Target, a DUF1795 domain-containing protein from Corynebacterium: MGTRYRFDLPNDDWFIGEAPSGYDFIVARAGDFPAFRPNIGATTIGVGAGTPLAEVMASSANSTASSSENLSVGEEAINDDGTVGRQTLSFAVASPHGALELTQYQVFYRLPDDAGSAGEEHVLCVVMSAQTRNAGELYDDFDAFLDTLRFEDATT

Starting design, a 66-residue minibinder: MSEKFKEKLKEFKEKLKEILEEYRKRGEKEKGEEIAHMYFFFFLASVDNPEEMKEMAKMFKEVINR

This is the structural model for those sequences.
Amino acid sequence: MGTRYRFDLPNDDWFIGEAPSGYDFIVARAGDFPAFRPNIGATTIGVGAGTPLAEVMASSANSTASSSENLSVGEEAINDDGTVGRQTLSFAVASPHGALELTQYQVFYRLPDDAGSAGEEHVLCVVMSAQTRNAGELYDDFDAFLDTLRFEDATT
Amino acid sequence: MSEKFKEKLKEFKEKLKEILEEYRKRGEKEKGEEIAHMYFFFFLASVDNPEEMKEMAKMFKEVINR
Repeated sequence: MGTRYRFDLPNDDWFIGEAPSGYDFIVARAGDFPAFRPNIGATTIGVGAGTPLAEVMASSANSTASSSENLSVGEEAINDDGTVGRQTLSFAVASPHGALELTQYQVFYRLPDDAGSAGEEHVLCVVMSAQTRNAGELYDDFDAFLDTLRFEDATT
Repeated sequence: MSEKFKEKLKEFKEKLKEILEEYRKRGEKEKGEEIAHMYFFFFLASVDNPEEMKEMAKMFKEVINR
């Protein structure tokens, strides 16, 4: 809608390229990952004004459950004013290399929008995906990535 | 961009077309696109640099938008 944001790569171990339709960006972890390359991707979702982040987060988990197995939702939290939420998803998916166990660290940001804009609000969803055995080691990189995010004022 | 990457990308493109056509015939176009996006992320394991990622994303957009 009107909000722009900027980010940087968390360190030299990550690279960025063109993202597929539906994604704002995808950055990928350099190195040898034969079955699943860790990546950070983001989408921006339009929601009706006043939609709670809990509803957006539940919708994300439900969508993941519909395309995976053994979904577990861990470490779920929303800040006091309802503008930032996070959750961790763990699940199994079928892949060309057999079943993979994946972990996603998801963070949801309610973007500042002009209140006069048709009653629509936007939520930025930033997700790091990795195989579960790799995910813990990469958390600091994801945290560093999130620290680079800058939200610009919404203007028309 | 290596010849190995080009071969892998061609095989991926053919697989994507097959998936999308199968689900389109079922009247489940949206489901096919969801599965195609999962395969995009699986193929990232074969992408080693920004140029290869750009080529893969370009091909993916062409196939999805048909």

The site combines target strands, including I26, N39 and V93, with loops around F15 to Y23, F33 to R37 and P96. The binder meets it with helix 2, helix 3 and the loop between them. Every structure here, and every rise, fall or standstill in binding, is a computed estimate and not a measurement. Each trial applies swaps to the baseline, the best design so far.

## Trial 1

Would L to A at position 44, A to K at 45 and K to E at 54 hurt the binder's grip? Yes, predicted binding weakens greatly, and no reliable pose emerges. In the baseline, binder residues 44 and 45 make backbone hydrogen bonds to target R37, and L44 rests against target N39. Alanine may leave a gap, while lysine brings positive charge near R37.

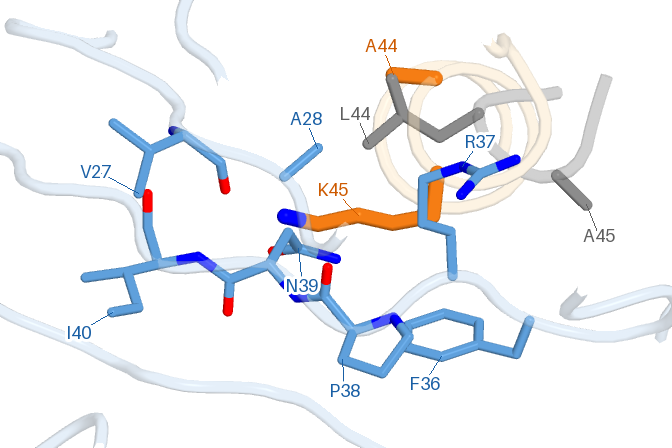
A45K and L44A laid onto the earlier pose near target R37 and N39, with old side chains gray, new ones orange and target residues blue. Here and below, any dashes link polar atoms that lie close in one sampled model; the text counts only contacts that most of the models share.

## Trial 2

Which way does binding move with Y to D at position 39, F to Y at 42 and L to I at 44? Steeply downward in the prediction, with the binder's placement uncertain. Binder F42 normally nestles among target F36, V93, P96 and L100. That greasy patch may not welcome a hydroxyl, though either accompanying swap could be responsible.

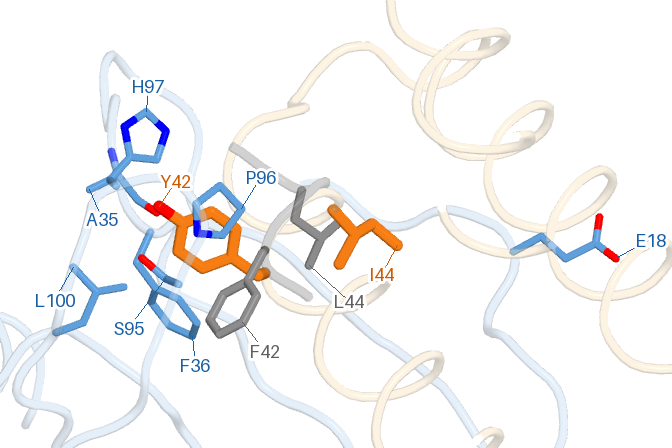
F42Y and L44I laid onto the earlier pose near target F36, P96 and L100.

## Trial 3

What is the net effect of Y to F at position 39, L to I at 44 and F to Q at 60? A large predicted loss, again without a trustworthy pose. Glutamine removes the binder ring that lies against target P20. Isoleucine, shared with trial 2, branches close to the backbone and may sit poorly where helix 2 meets target R37.

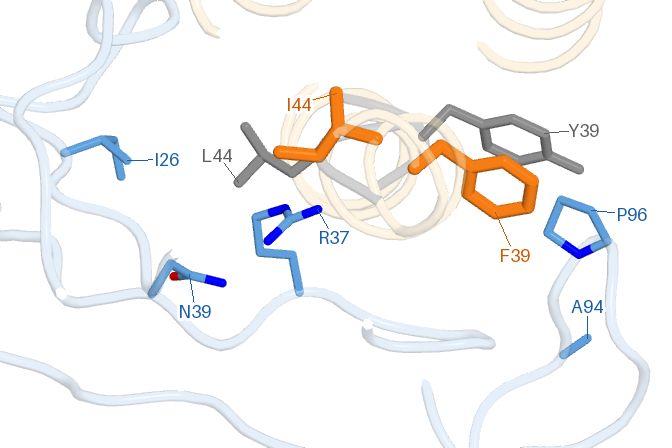
L44I and Y39F with target R37, N39 and P96.

## Trial 4

Up, down or flat: what do F to M at position 41, F to Y at 42 and N to D at 65 do to binding? Far down, as computed. Binder M41 keeps target Y23 and I26 but loses N39. Binder Y42 hydrogen-bonds to the backbone of target A94 yet gives up V93 and L100, perhaps a poor trade for nonpolar packing. Binder K61 also loses its salt bridge to target E18, while position 65 stays clear of the target.

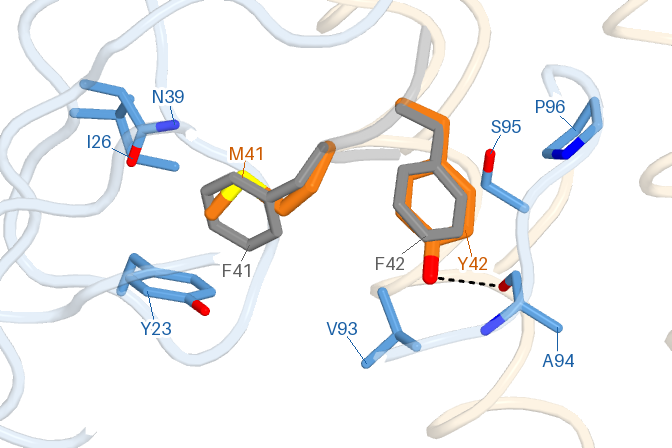
F42Y and F41M with target Y23, I26, V93 and A94.

## Trial 5

Would A to P at position 45, A to S at 57 and K to N at 61 be worth keeping? Yes, predicted binding improves, and all three enter the baseline. Binder P45 retains the backbone bond to target R37 and adds packing against P34, A35 and F36, its ring apparently suiting the end of helix 2. Binder S57 adds a hydrogen bond to the backbone of target E18. Binder N61 gives up the salt bridge to E18 and bonds to the backbone of target S21 instead of A19. Short polar side chains seem to fit this loop, though the credit cannot be divided.

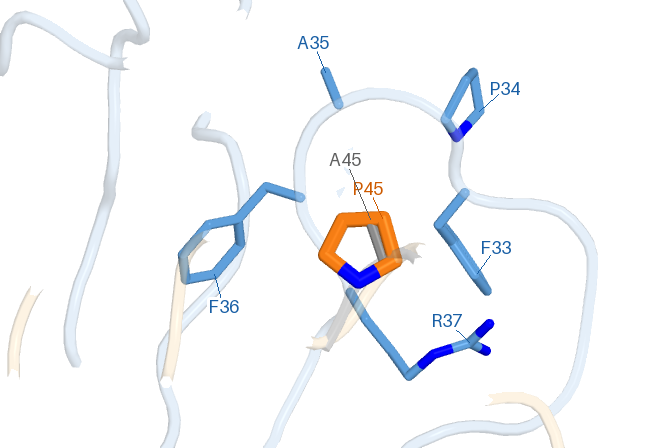
A45P with target P34, A35, F36 and R37.

## Trial 6

Would F to L at position 41, D to F at 48 and M to I at 53 loosen the binder's hold? Yes, modelled binding falls sharply. Binder L41 only grazes target Y23, I26 and N39, where phenylalanine sits snugly. Binder F48 lies against target R37 but cannot replace aspartate's salt bridge, and binder I53 trades target I26 for F15.

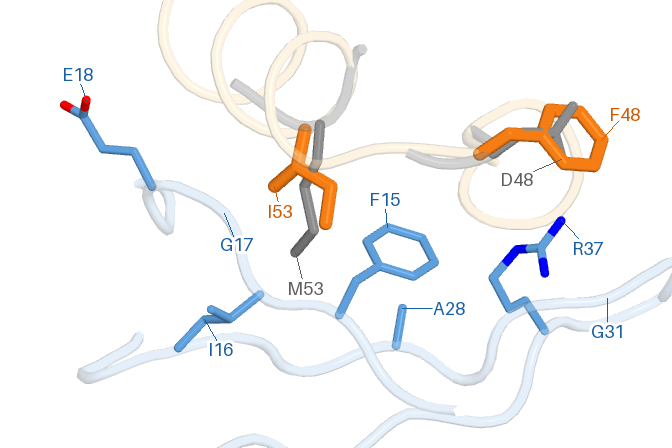
M53I and D48F with target F15, G17 and R37.

## Trial 7

In which direction do F to L at position 41, V to A at 47 and D to F at 48 take binding? Far downward, by prediction. Binder L41 again makes only glancing contact. Binder A47 keeps its backbone bond to target R37 but loses F15, and binder F48 settles against target G31, leaving R37 without its acidic partner.

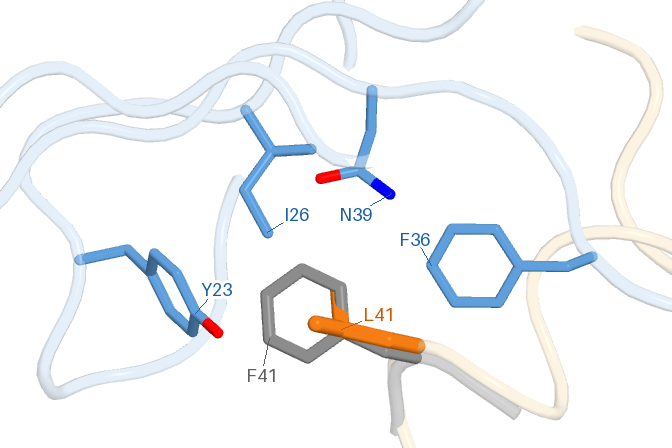
F41L with target Y23, I26, F36 and N39.

## Trial 8

What is the net result of Y to F at position 39, V to T at 47 and N to Q at 61? A heavy computed loss, with no dependable pose. The swaps remove a hydroxyl from the ring touching target P96, add one beside target F15 and lengthen the side chain bonded to target S21. The baseline contacts do not explain why such mild changes cost so much.

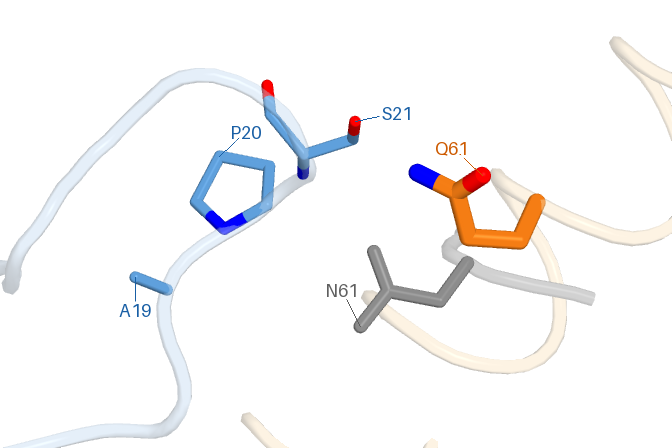
N61Q with target A19, P20 and S21.

## Trial 9

Is binding up, down or flat with F to L at position 41, F to L at 42 and M to I at 53? Down, in the model. Both leucines settle against target F36, leaving Y23, I26, P96 and L100 behind, and binder P45 loses its backbone bond to target R37. Binder I53 again leaves target I26. A new hydrogen bond from binder E34 to target S63 apparently does not compensate.

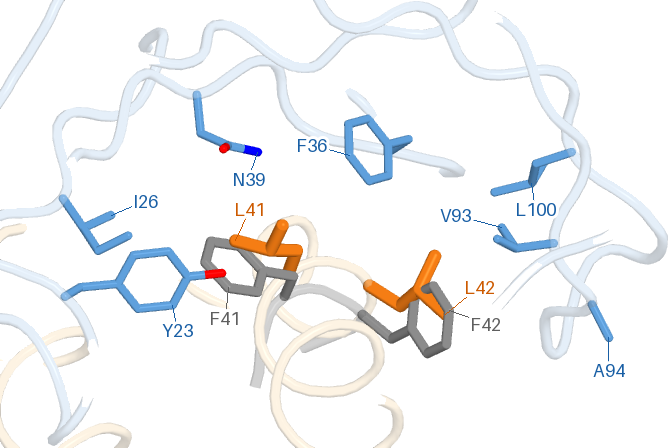
F42L and F41L with target I26, F36, V93 and L100.

## Trial 10

Are F to I at position 41, D to E at 48 and N to S at 65 worth adopting? Not especially: predicted binding barely changes, and the baseline stays. Binder I41 moves from target Y23, I26 and N39 to F36, binder E48 only brushes target R37, and position 65 remains out of contact. The contacts do not explain this tolerance, but it suggests that neither the ring at 41 nor a steady salt bridge at 48 is indispensable.

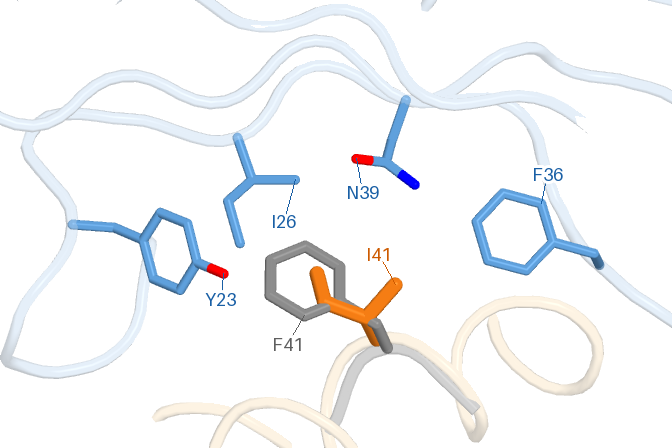
F41I with target Y23, I26, F36 and N39.

## Trial 11

Would F to H at position 41, S to D at 57 and N to S at 65 harm binding? Yes, the prediction is much weaker and gives no reliable pose. Histidine puts a polar ring where the binder meets target Y23 and I26, and aspartate puts negative charge beside target E18. Either seems a likelier cause than the serine, which also appears in trial 10.

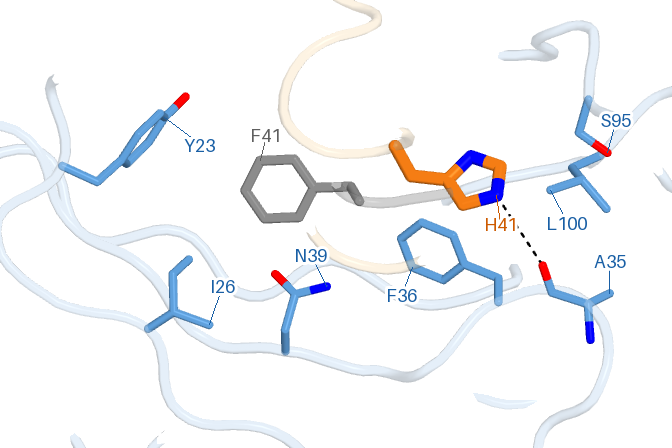
F41H with target Y23, I26, F36 and N39.

## Trial 12

Which way does binding go with H to K at position 37, N to D at 61 and I to Y at 64? Downward, as computed. Binder K37 loses histidine's hydrogen bond to the backbone of target S21 and scarcely reaches Y23. Binder D61 keeps its contacts and adds another bond to S21, while binder Y64 has no steady partner. The loss at 37 is the most visible cost.

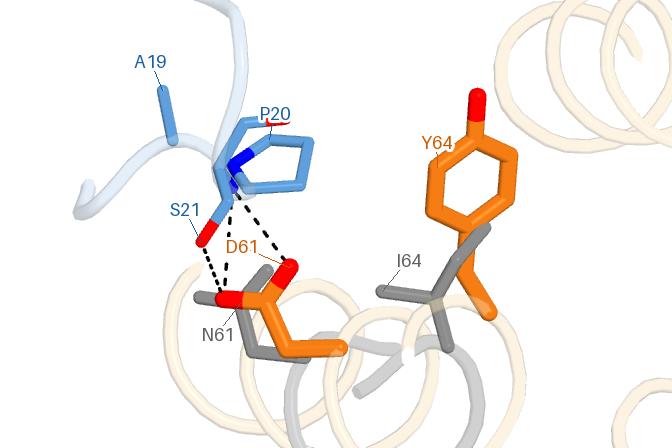
N61D and I64Y with target A19, P20 and S21.

## Trial 13

What is the overall effect of F to L at position 41, P to S at 45 and M to I at 53? A net loss in predicted binding. Binder S45 bonds to the backbone of target P34 but gives up proline's packing on P34 and A35 and its backbone bond to R37. Binder L41 sits loosely, and binder I53 again misses target I26.

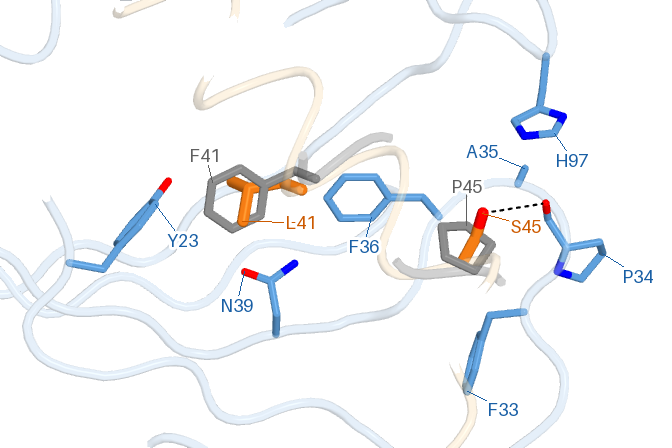
P45S and F41L with target Y23, P34, A35 and F36.

## Trial 14

Up, down or flat for V to A at position 47, P to A at 50 and F to Y at 60? Down, according to the prediction. Binder V47 and P50 both press on target F15, and the smaller alanines lose that packing. Binder Y60 still lies against target P20, so the uncovered F15 is the likelier explanation.

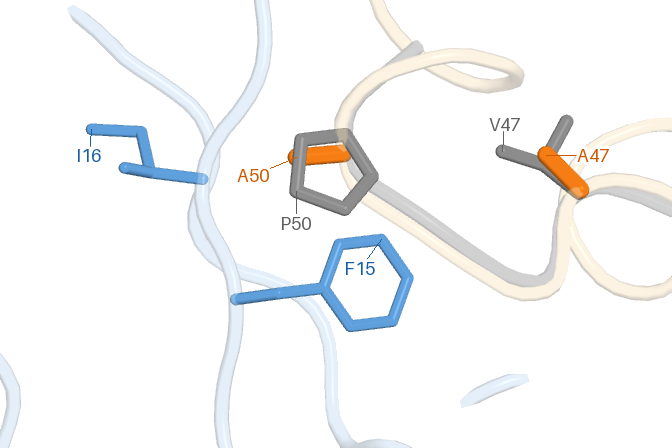
P50A and V47A with target F15 and I16.

## Trial 15

Would E to M at position 33, F to W at 40 and K to R at 54 be worth keeping? Yes, computed binding improves, and all three join the baseline. Binder W40 keeps target P20 and, with its larger ring system, also reaches I26. Binder R54 lies against target E18 as lysine does, and position 33 has no steady contact before or after. Tryptophan's added nonpolar coverage is a plausible reason, though it is not tested alone.

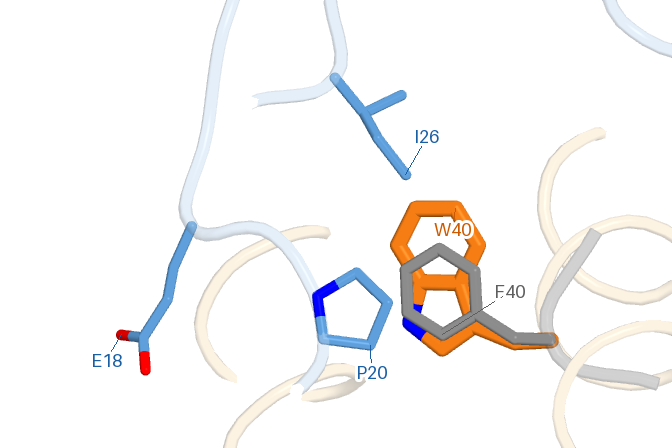
F40W with target E18, P20 and I26.

## Trial 16

Would F to L at position 41, D to F at 48 and N to T at 49 hurt the grip? Yes, predicted binding drops a long way. Binder L41 loses target Y23 and I26, and binder F48 replaces the salt bridge to target R37 with simple packing. Position 49 skims target F15 either way. The L41 and F48 pairing fares as badly as in trials 6 and 7.

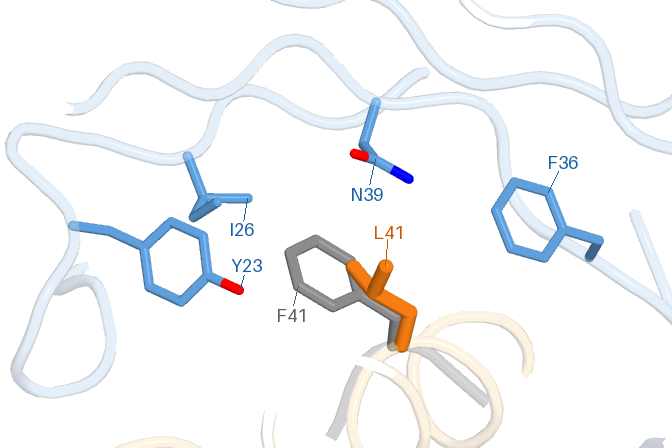
F41L with target Y23, I26, F36 and N39.

## Trial 17

In which direction does binding move with E to N at position 34, L to F at 44 and D to L at 48? Sharply downward in the model, with the pose left uncertain. Phenylalanine may crowd the space binder L44 fills against target R37 and N39, and leucine at 48 removes the negative charge near R37. Binder E34 only grazes the target to begin with.

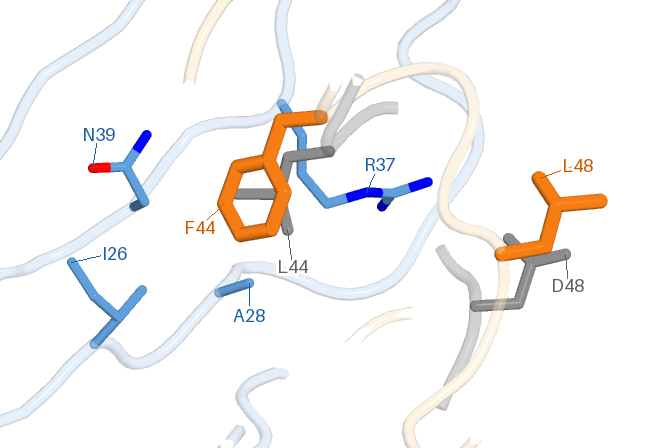
L44F and D48L with target I26, R37 and N39.

## Trial 18

What is the net effect of H to K at position 37, N to V at 49 and R to H at 54? A large predicted loss, without a credible pose. Lysine displaces the binder histidine that touches target S21 and Y23, as in trial 12, and position 54 becomes shorter and mostly uncharged beside target E18. Binder N49 hardly meets the target, though valine could disturb the binder's own loop.

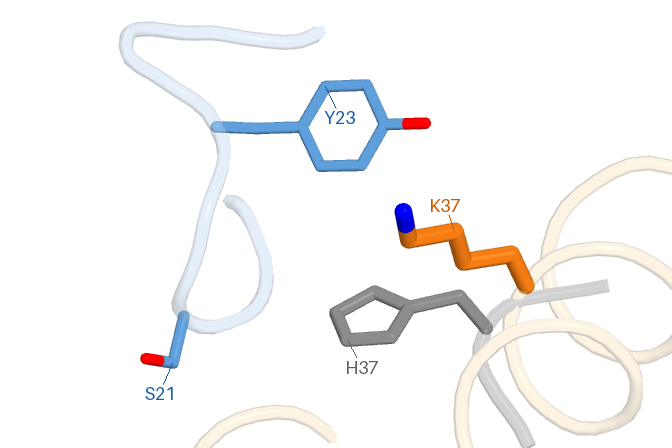
H37K laid onto the earlier pose beside target S21 and Y23.

## The final design

The best design overall comes from trial 15 and includes the swaps from trial 5. Its interface is modelled with confidence, and its predicted binding is far better than that of the starting design.

Final sequence: MSEKFKEKLKEFKEKLKEILEEYRKRGEKEKGMEIAHMYWFFFLPSVDNPEEMREMSKMFNEVINR

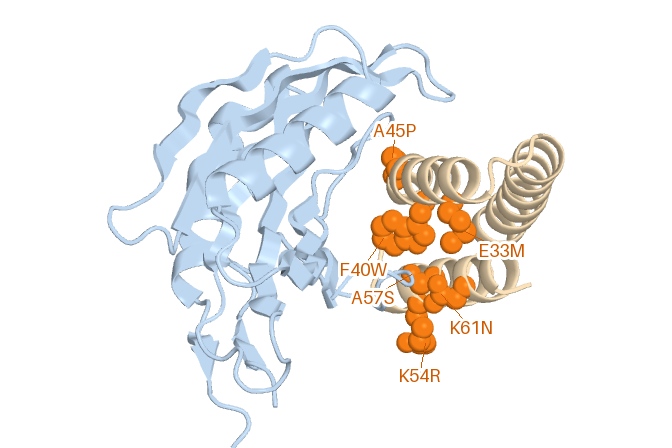
The whole final complex, with the target pale blue, the binder pale orange and side chains that differ from the start as orange spheres.

## What this target wants

The predictions favor a largely nonpolar face on helix 2. Binder W40 spans target P20 and I26, F41 meets target Y23 and I26, and F42 covers target V93, P96 and L100, with binder Y39 alongside. Binder L44, P45 and V47 hold target R37 through backbone hydrogen bonds, with an acidic residue at 48 nearby. Binder V47 and P50 cover target F15, and binder M53 reaches target I26.

Along the target loop from E18 to S21, the predictions favor compact polar side chains that bond to the backbone: binder H37, S57 and N61. Binder R54 lies against target E18, and binder F60 supplies a ring against target P20.

Because swaps always come in groups, the cautions are inferences. Predicted binding falls in every variant that replaces binder Y39, F42 or L44, or shrinks V47 to alanine. It also falls with lysine at 37, isoleucine at 53, a nonpolar residue at 48, or leucine, methionine or histidine at 41, although isoleucine at 41 appears tolerated.